The target is an enamine/imine deaminase from Cupriavidus taiwanensis.

Target sequence: MRGDIAVQTRNVLDAITVSLVEHGVARDSVIRATVWLSVIKLMTAFNEGYRTYFADHLPVRSTVEAKLSQDVDVEIEVTAWAPGVSNS

Starting binder sequence: GRVVDFDEYLKKAKSFNLLPALSDGIVALLRQGVPPEEIARRLLEAVKKHLPHFKNLSSRSRRNFRELLRAFSKLLGEDGGFADDMMKWLFSQ

Co-folded model of the target and the binder:
Amino acid sequence: MRGDIAVQTRNVLDAITVSLVEHGVARDSVIRATVWLSVIKLMTAFNEGYRTYFADHLPVRSTVEAKLSQDVDVEIEVTAWAPGVSNS
Amino acid sequence: GRVVDFDEYLKKAKSFNLLPALSDGIVALLRQGVPPEEIARRLLEAVKKHLPHFKNLSSRSRRNFRELLRAFSKLLGEDGGFADDMMKWLFSQ
């Protein structure tokens, strides 16, 4: 299960990455993340992947323990901010 | 503006962050106004340069990579042909 949470975390974050590209939004524009964990004790292992993904820009986060779908131990939803008009 | 090199993004990435590093590079190039066709060319070159990392993707990571490429393909104005061609090429290597 712990090794599985690291893989699940990467896979969920990769799916978020796809969505970010679809909207032309950078990872560092994510301002909020909501995380659901099937068991709160998975937090330490989850955080390793989460922290690595967001590196120097950690969004505001809420983490909640909740029953999830069969064989799913983590879900993540993010809110991203598109920068206003820039002089690019 | 600076010319963004995918290699700089990929050198900083651990294998965990390979796809996010590509995403960062794609978005940076879009923000600089680089045409999607040129982004596609640079993306292919980056995959070639870092080939072992892309060949060794797990089945789930390969699916995610395909989906990233399909998301990018929409910017090329096509229905995923670029994604299909790259995946076919990559996994024939």

Every structure described here was modelled and every change in binding was predicted; none of it was measured.

The first variant combined four substitutions in the binder: N17R in a loop, and S23V, D24E and V27W on helix 2. The consequence of this set for complex formation with the target was predicted to be a loss, plain in size, so the starting sequence remained the parent sequence. N17R exchanged a neutral side chain for a positively charged one, S23V a small polar side chain for a nonpolar one, D24E lengthened an acid while keeping its charge, and V27W put a large aromatic in place of a modest aliphatic. Neither the parent sequence nor the variant could be placed on the target with confidence, so no contacts could be compared and the loss could not be traced to any one substitution.

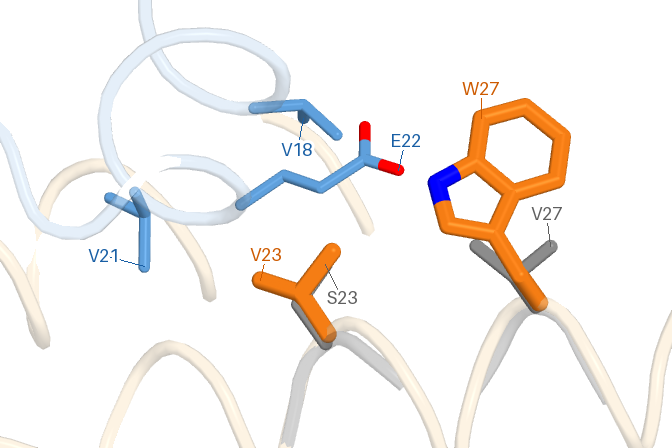
Close-up of V27W and S23V, with the parent binder laid onto the variant's pose; old side chains are gray, new ones orange, and the target's V18, V21 and E22 blue. Here and below, any dashes link polar atoms that lie close in one sampled model; a bond that most other predictions lack is treated as absent in the text.

The second variant, again built on the starting sequence, carried K14L in a loop, L19H and P20E on helix 2, and R60H on helix 4. When these substitutions were modelled together, the complex with the target was destabilized, again by a plain margin, and the parent sequence was kept. K14L removed a positive charge, L19H replaced an aliphatic side chain with a polar ring, P20E introduced a negative charge, and R60H shortened a basic side chain. The placement on the target was still uncertain before and after, so the contacts offered no explanation.

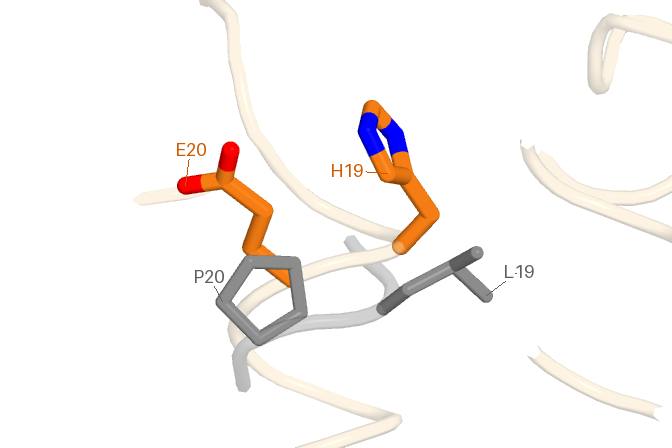
Close-up of P20E and L19H, with the parent binder laid onto the variant's pose and no target residue near enough to be drawn.

The third variant joined N17D in the loop to N64H, E67D and A71L on helix 4. The predicted change in binding for the set was a decrease, plain rather than large, and the starting sequence stayed the parent sequence. N17D added a negative charge, N64H brought in a ring, E67D shortened an acid without altering its charge, and A71L enlarged a small nonpolar residue. With no dependable pose for either sequence, these differences in chemistry could not be tied to particular target residues.

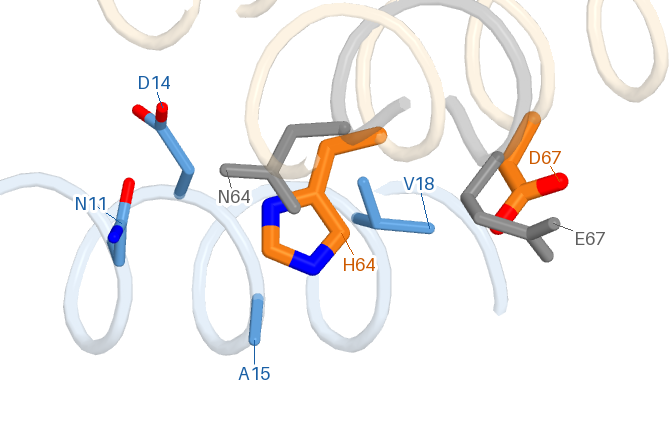
Close-up of N64H and E67D with the target's N11, D14, A15 and V18.

The fourth variant carried one substitution, S23G on helix 2. For the binder in complex with the target, it was predicted to be an affinity-enhancing change, and a large one, so it became the new parent sequence. The starting sequence had no trustworthy pose, whereas the variant settled into one in which G23 made light contact with the target's T17 and V21. A likely reason is size: glycine has no side chain, which may have let the helix sit close to the target here. The poor showing of the earlier set containing the bulkier S23V is compatible with that reading, though it does not prove it.

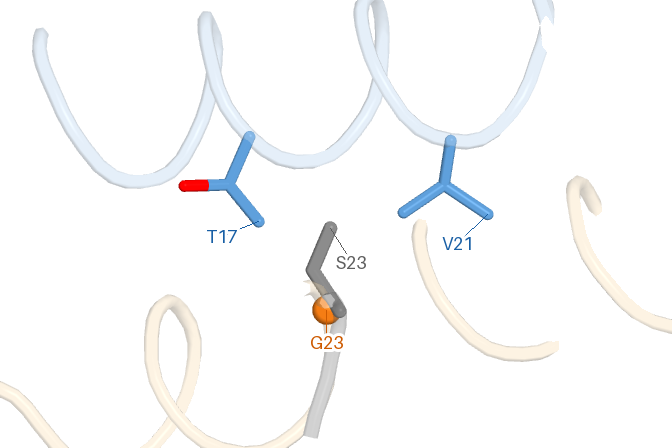
Close-up of S23G with the target's T17 and V21.

The fifth variant added L19R on helix 2 and L68Y on helix 4 to the S23G parent sequence. The consequence of the pair for complex formation was predicted to be a large loss, and the parent sequence was retained. In that parent, L19 rested against the target's D14, and L68 lay against the target's V18 and V21. The variant lost its reliable pose, so its own contacts could not be read. One plausible contribution is that tyrosine, larger than leucine and partly polar, suited the two valines less well. The arginine might have been expected to favor D14, but any such benefit did not rescue the pair, and the two effects were not separated.

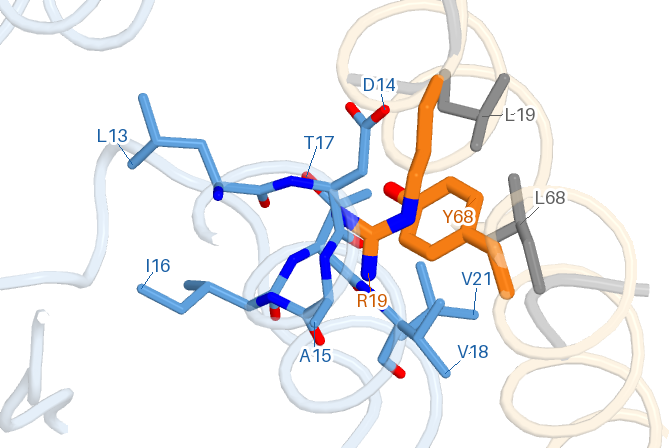
Close-up of L68Y and L19R, with the variant laid onto the parent's pose, beside the target's L13, D14, A15, I16, T17, V18 and V21.

The sixth variant combined G1Q, in the loop at the start of the chain, with S61R on helix 4. When the two were modelled, the complex with the target was stabilized by a large margin, and both substitutions entered the parent sequence. Residue 1 had no lasting contact with the target either before or after. S61 had only grazed the target's N11 and D14, while R61 formed a salt bridge with D14 and lay against R10, whose like charge was a possible cost. The opposite charges of R61 and D14 probably account for part of the gain. Elsewhere, the binder's F16 gained contacts with the target's L13, G49 and Y53. Because the substitutions came together, neither can be given sole credit.

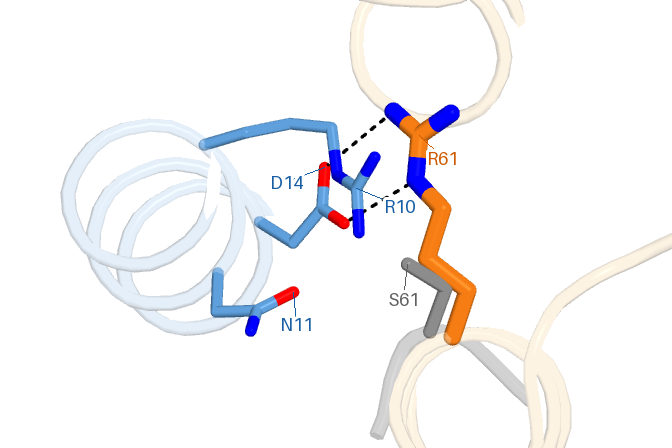
Close-up of S61R with the target's R10, N11 and D14.

The seventh variant changed F16Y in the loop, A21S and R31K on helix 2, and R61F on helix 4. The predicted change in binding was a large decrease, and the parent sequence stood. F16 had lain against the target's R10, L13, G49, T52 and Y53; Y16 kept only R10. F61 could not form the salt bridge with D14 and merely brushed that residue. K31 kept a slight contact with A26 but lost those with G24 and V25, while S21 no longer reached R27. The binder's N17 also lost its hydrogen bonds to R27 and to the backbone of T52, and A71 came away from V21. Replacing a charged side chain with an uncharged one at position 61 probably contributed, but the four effects cannot be divided.

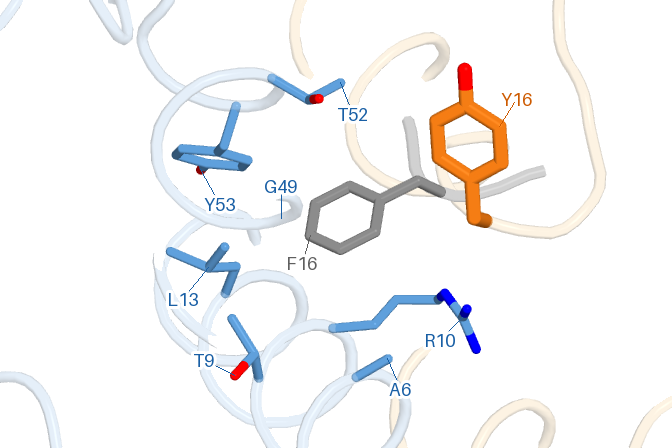
Close-up of F16Y with the target's A6, T9, R10, L13, G49, T52 and Y53.

The eighth variant made a single substitution, K74R on helix 4. For the binder in complex with the target, this was predicted to be an affinity-reducing change of large size, and the parent sequence was kept. K74 had formed a salt bridge with the target's E22. Arginine carries the same positive charge, so charge alone gives no reason for the loss. The variant had no reliable pose from which to read what became of the pairing, and the contacts leave the result unexplained.

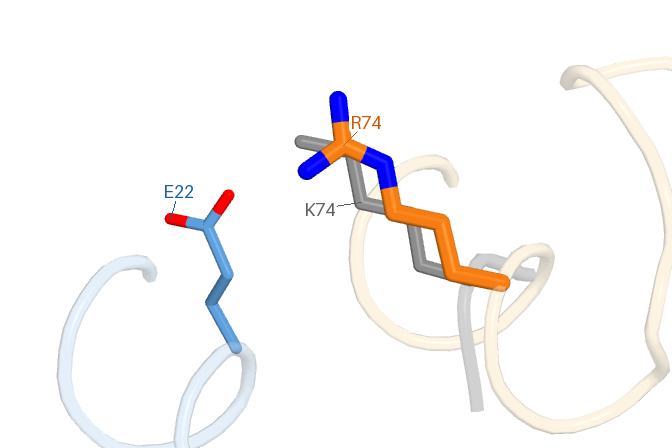
Close-up of K74R, with the variant laid onto the parent's pose, beside the target's E22.

The ninth variant brought together F16M in the loop, I26N and R31K on helix 2, and L68E on helix 4. Its consequence for complex formation was predicted to be a large loss, and the parent sequence did not change. F16 had its broad contact with R10, L13, G49, T52 and Y53 of the target, L68 lay against V18 and V21, I26 grazed V21, and R31 touched G24, V25 and A26 lightly. No confident arrangement survived in the variant. A likely contributor was L68E, which set a negative charge where the parent sequence had offered a nonpolar side chain to two valines. The share of each substitution remains unknown.

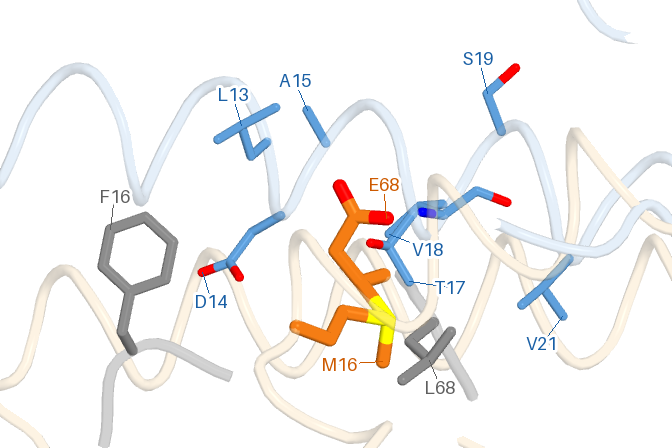
Close-up of F16M and L68E, with the variant laid onto the parent's pose, beside the target's L13, D14, A15, T17, V18, S19 and V21.

The tenth variant carried P20A alone, on helix 2. When it was modelled, the complex with the target was essentially unaffected, and the parent sequence was retained. P20 had rested against the target's Y53; A20 did so too, and also met R27. The binder's N17 gained contact with T52 but gave up its hydrogen bond to R27. Both proline and alanine are small and nonpolar, which probably explains why the exchange mattered so little.

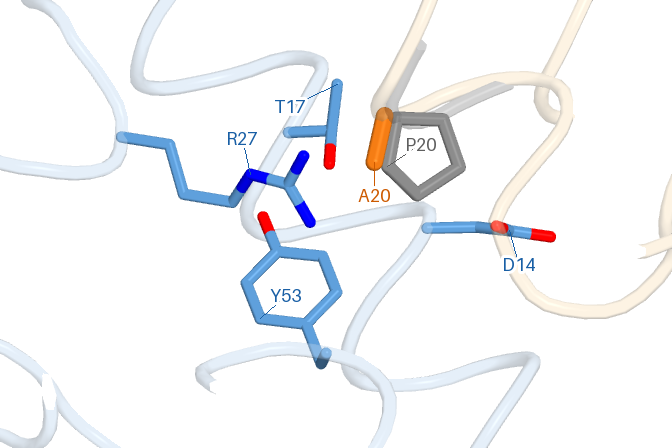
Close-up of P20A with the target's D14, T17, R27 and Y53.

The eleventh variant also made one substitution, A28K on helix 2. The predicted change in binding was a large decrease, and alanine stayed in the parent sequence. A28 had no lasting contact with the target, and the variant had no dependable pose. The substitution replaced a small nonpolar side chain with a long, positively charged one, but no contact shows why that should have cost so much.

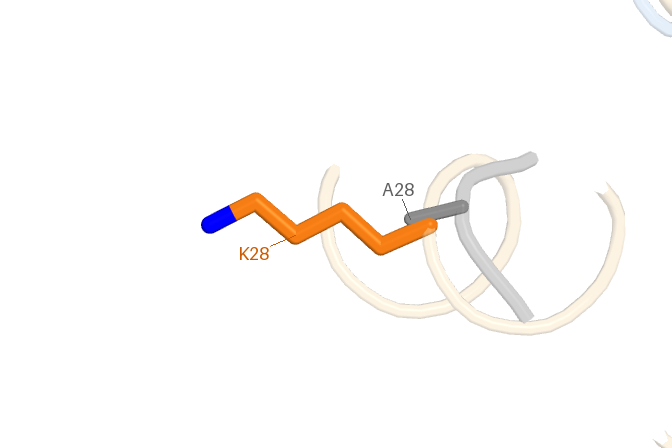
Close-up of A28K, with the variant laid onto the parent's pose and no target residue near enough to be drawn.

The twelfth variant paired P36N on helix 3 with F72I on helix 4. For the binder in complex with the target, the pair was predicted to be a strongly affinity-reducing change, and the parent sequence was kept. Position 36 was away from the target throughout, and position 72 touched the target's V21 only lightly as either phenylalanine or isoleucine. The visible losses lay elsewhere: F16 left Y53, N17 lost its hydrogen bond to R27, and K74 lost its salt bridge with E22. The direct contacts of the substituted residues therefore do not explain the result, and the two substitutions were not tested apart.

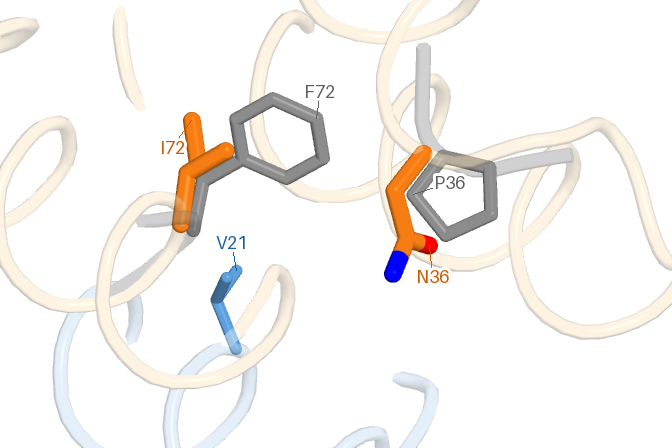
Close-up of F72I and P36N with the target's V21.

The thirteenth variant combined L19S, D24G and R31K on helix 2 with S58F in a loop. The consequence for complex formation was predicted to be a large loss, and the parent sequence remained in place. L19 had rested against the target's D14, D24 had formed a salt bridge with R27, R31 had lightly touched G24, V25 and A26, and S58 had grazed R10. The variant had no trustworthy pose. D24G removed the negative charge that had faced R27, a probable contributor, although three other substitutions accompanied it.

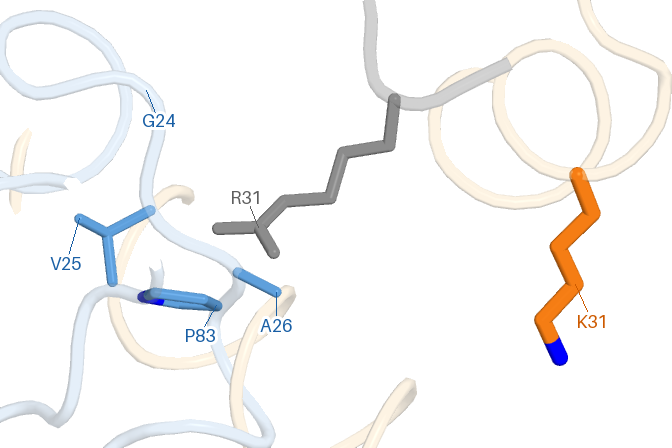
Close-up of R31K, with the variant laid onto the parent's pose, beside the target's G24, V25, A26 and P83.

The fourteenth variant carried A28K on helix 2, H50N on helix 3, R60T on helix 4 and G80P in a loop. When the four were modelled together, the complex with the target was stabilized by a plain margin, and all four entered the parent sequence. Residues 28, 50 and 80 had no lasting contact with the target before or after. R60 had rested against the target's N11, and the smaller, uncharged T60 did the same. The one new contact was between the binder's L75 and the target's G24. That is too little to explain the gain, which belongs to the set and not to any member of it. A28K, so costly by itself in the earlier parent sequence, was evidently tolerated in this company.

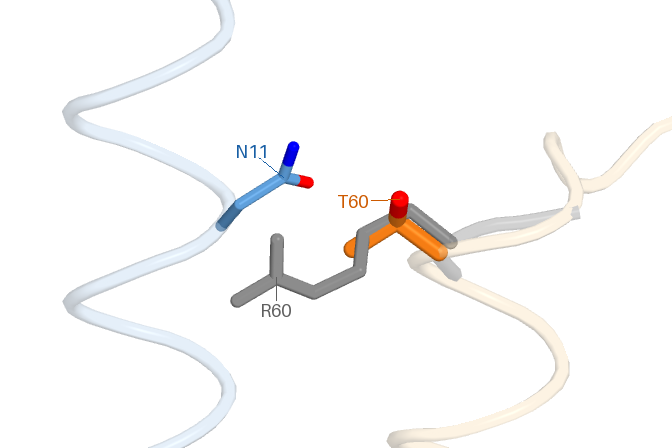
Close-up of R60T with the target's N11.

The fifteenth variant made I26A on helix 2 and R61Q on helix 4. The predicted change in binding was a decrease of plain size, and the parent sequence was unchanged. Residue 26 had no lasting contact with the target in either form. Q61 still lay against the target's R10, but the salt bridge between R61 and D14 was gone. Glutamine is polar yet uncharged, so the lost charge pairing is a reasonable partial explanation, with the caveat that I26A was present too.

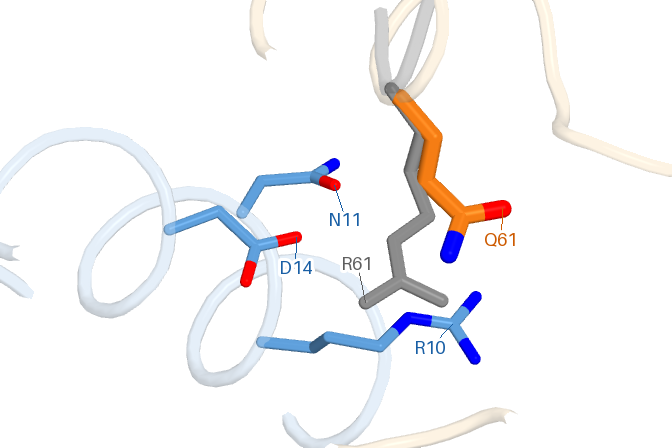
Close-up of R61Q with the target's R10, N11 and D14.

The sixteenth variant tested F16S alone in the loop. For the binder in complex with the target, it was predicted to be an affinity-reducing change, and a large one, so phenylalanine was kept. F16 had lain against the target's R10, L13, G49, T52 and Y53; S16 only skimmed R10 and T52, and N17 lost its hydrogen bond to R27. Serine is small and polar, and probably could not replace the broad nonpolar contact of the aromatic ring.

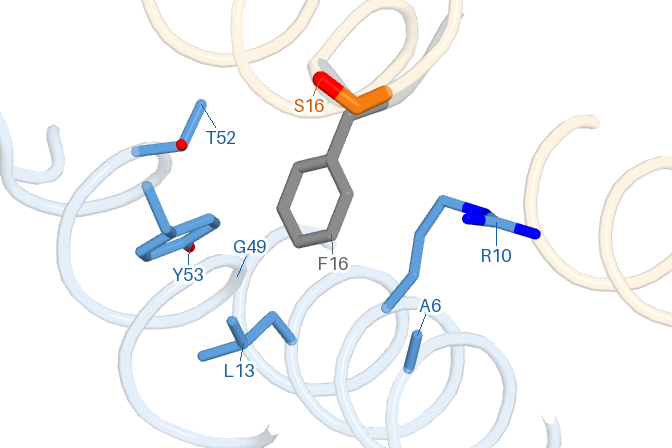
Close-up of F16S with the target's A6, R10, L13, G49, T52 and Y53.

The best design overall was therefore the parent sequence established by the fourteenth variant. It carried S23G, G1Q, S61R, A28K, H50N, R60T and G80P, was predicted to bind far better than the starting sequence, and had a confidently modelled interface.

Final binder sequence: QRVVDFDEYLKKAKSFNLLPALGDGIVKLLRQGVPPEEIARRLLEAVKKNLPHFKNLSSTRRRNFRELLRAFSKLLGEDPGFADDMMKWLFSQ

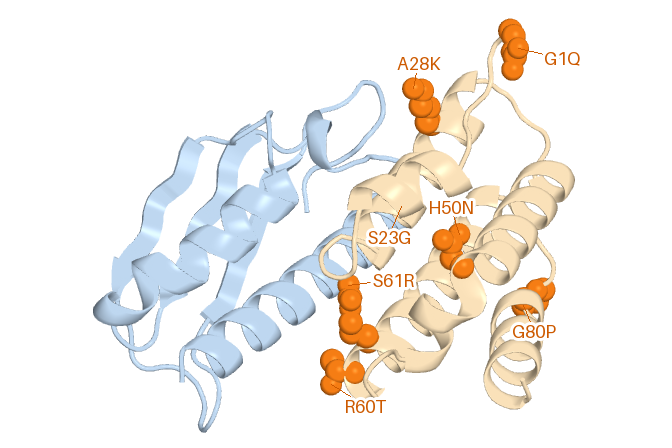
The whole final complex, with the target pale blue, the binder pale orange, and the side chains that differ from the start shown as orange spheres.

Taken together, the predictions favored a binder that met this target with a loop and two helices, 2 and 4. At position 16 they favored phenylalanine, which is both aromatic and fully nonpolar. Serine alone was very costly there, and tyrosine and methionine appeared only in sets that lost. At position 68 they favored leucine against the target's V18 and V21, since tyrosine and glutamate both featured in losing sets. Leucine at 19 also seemed worth keeping, although its replacements were never tested alone.

Charge called for matching. R61 opposite the target's D14 and D24 opposite R27 were the pairings to preserve, though the evidence for each came from combined substitutions. N17, whose side chain hydrogen-bonded to R27 and to the backbone of T52, was best left neutral and polar on the same limited evidence. R31 hydrogen-bonded to the backbone of G24, and lysine there occurred only in losing sets. Lysine at 74 was favored over arginine, for reasons the contacts did not reveal.

Small residues suited other places: glycine at 23, and either proline or alanine at 20. What the predictions advised against was shrinking F16, placing a charge at 68, or giving up the charges at 24 and 61. They also advised against judging a position by its contacts alone, because A28K was harmful by itself yet acceptable within a favorable set.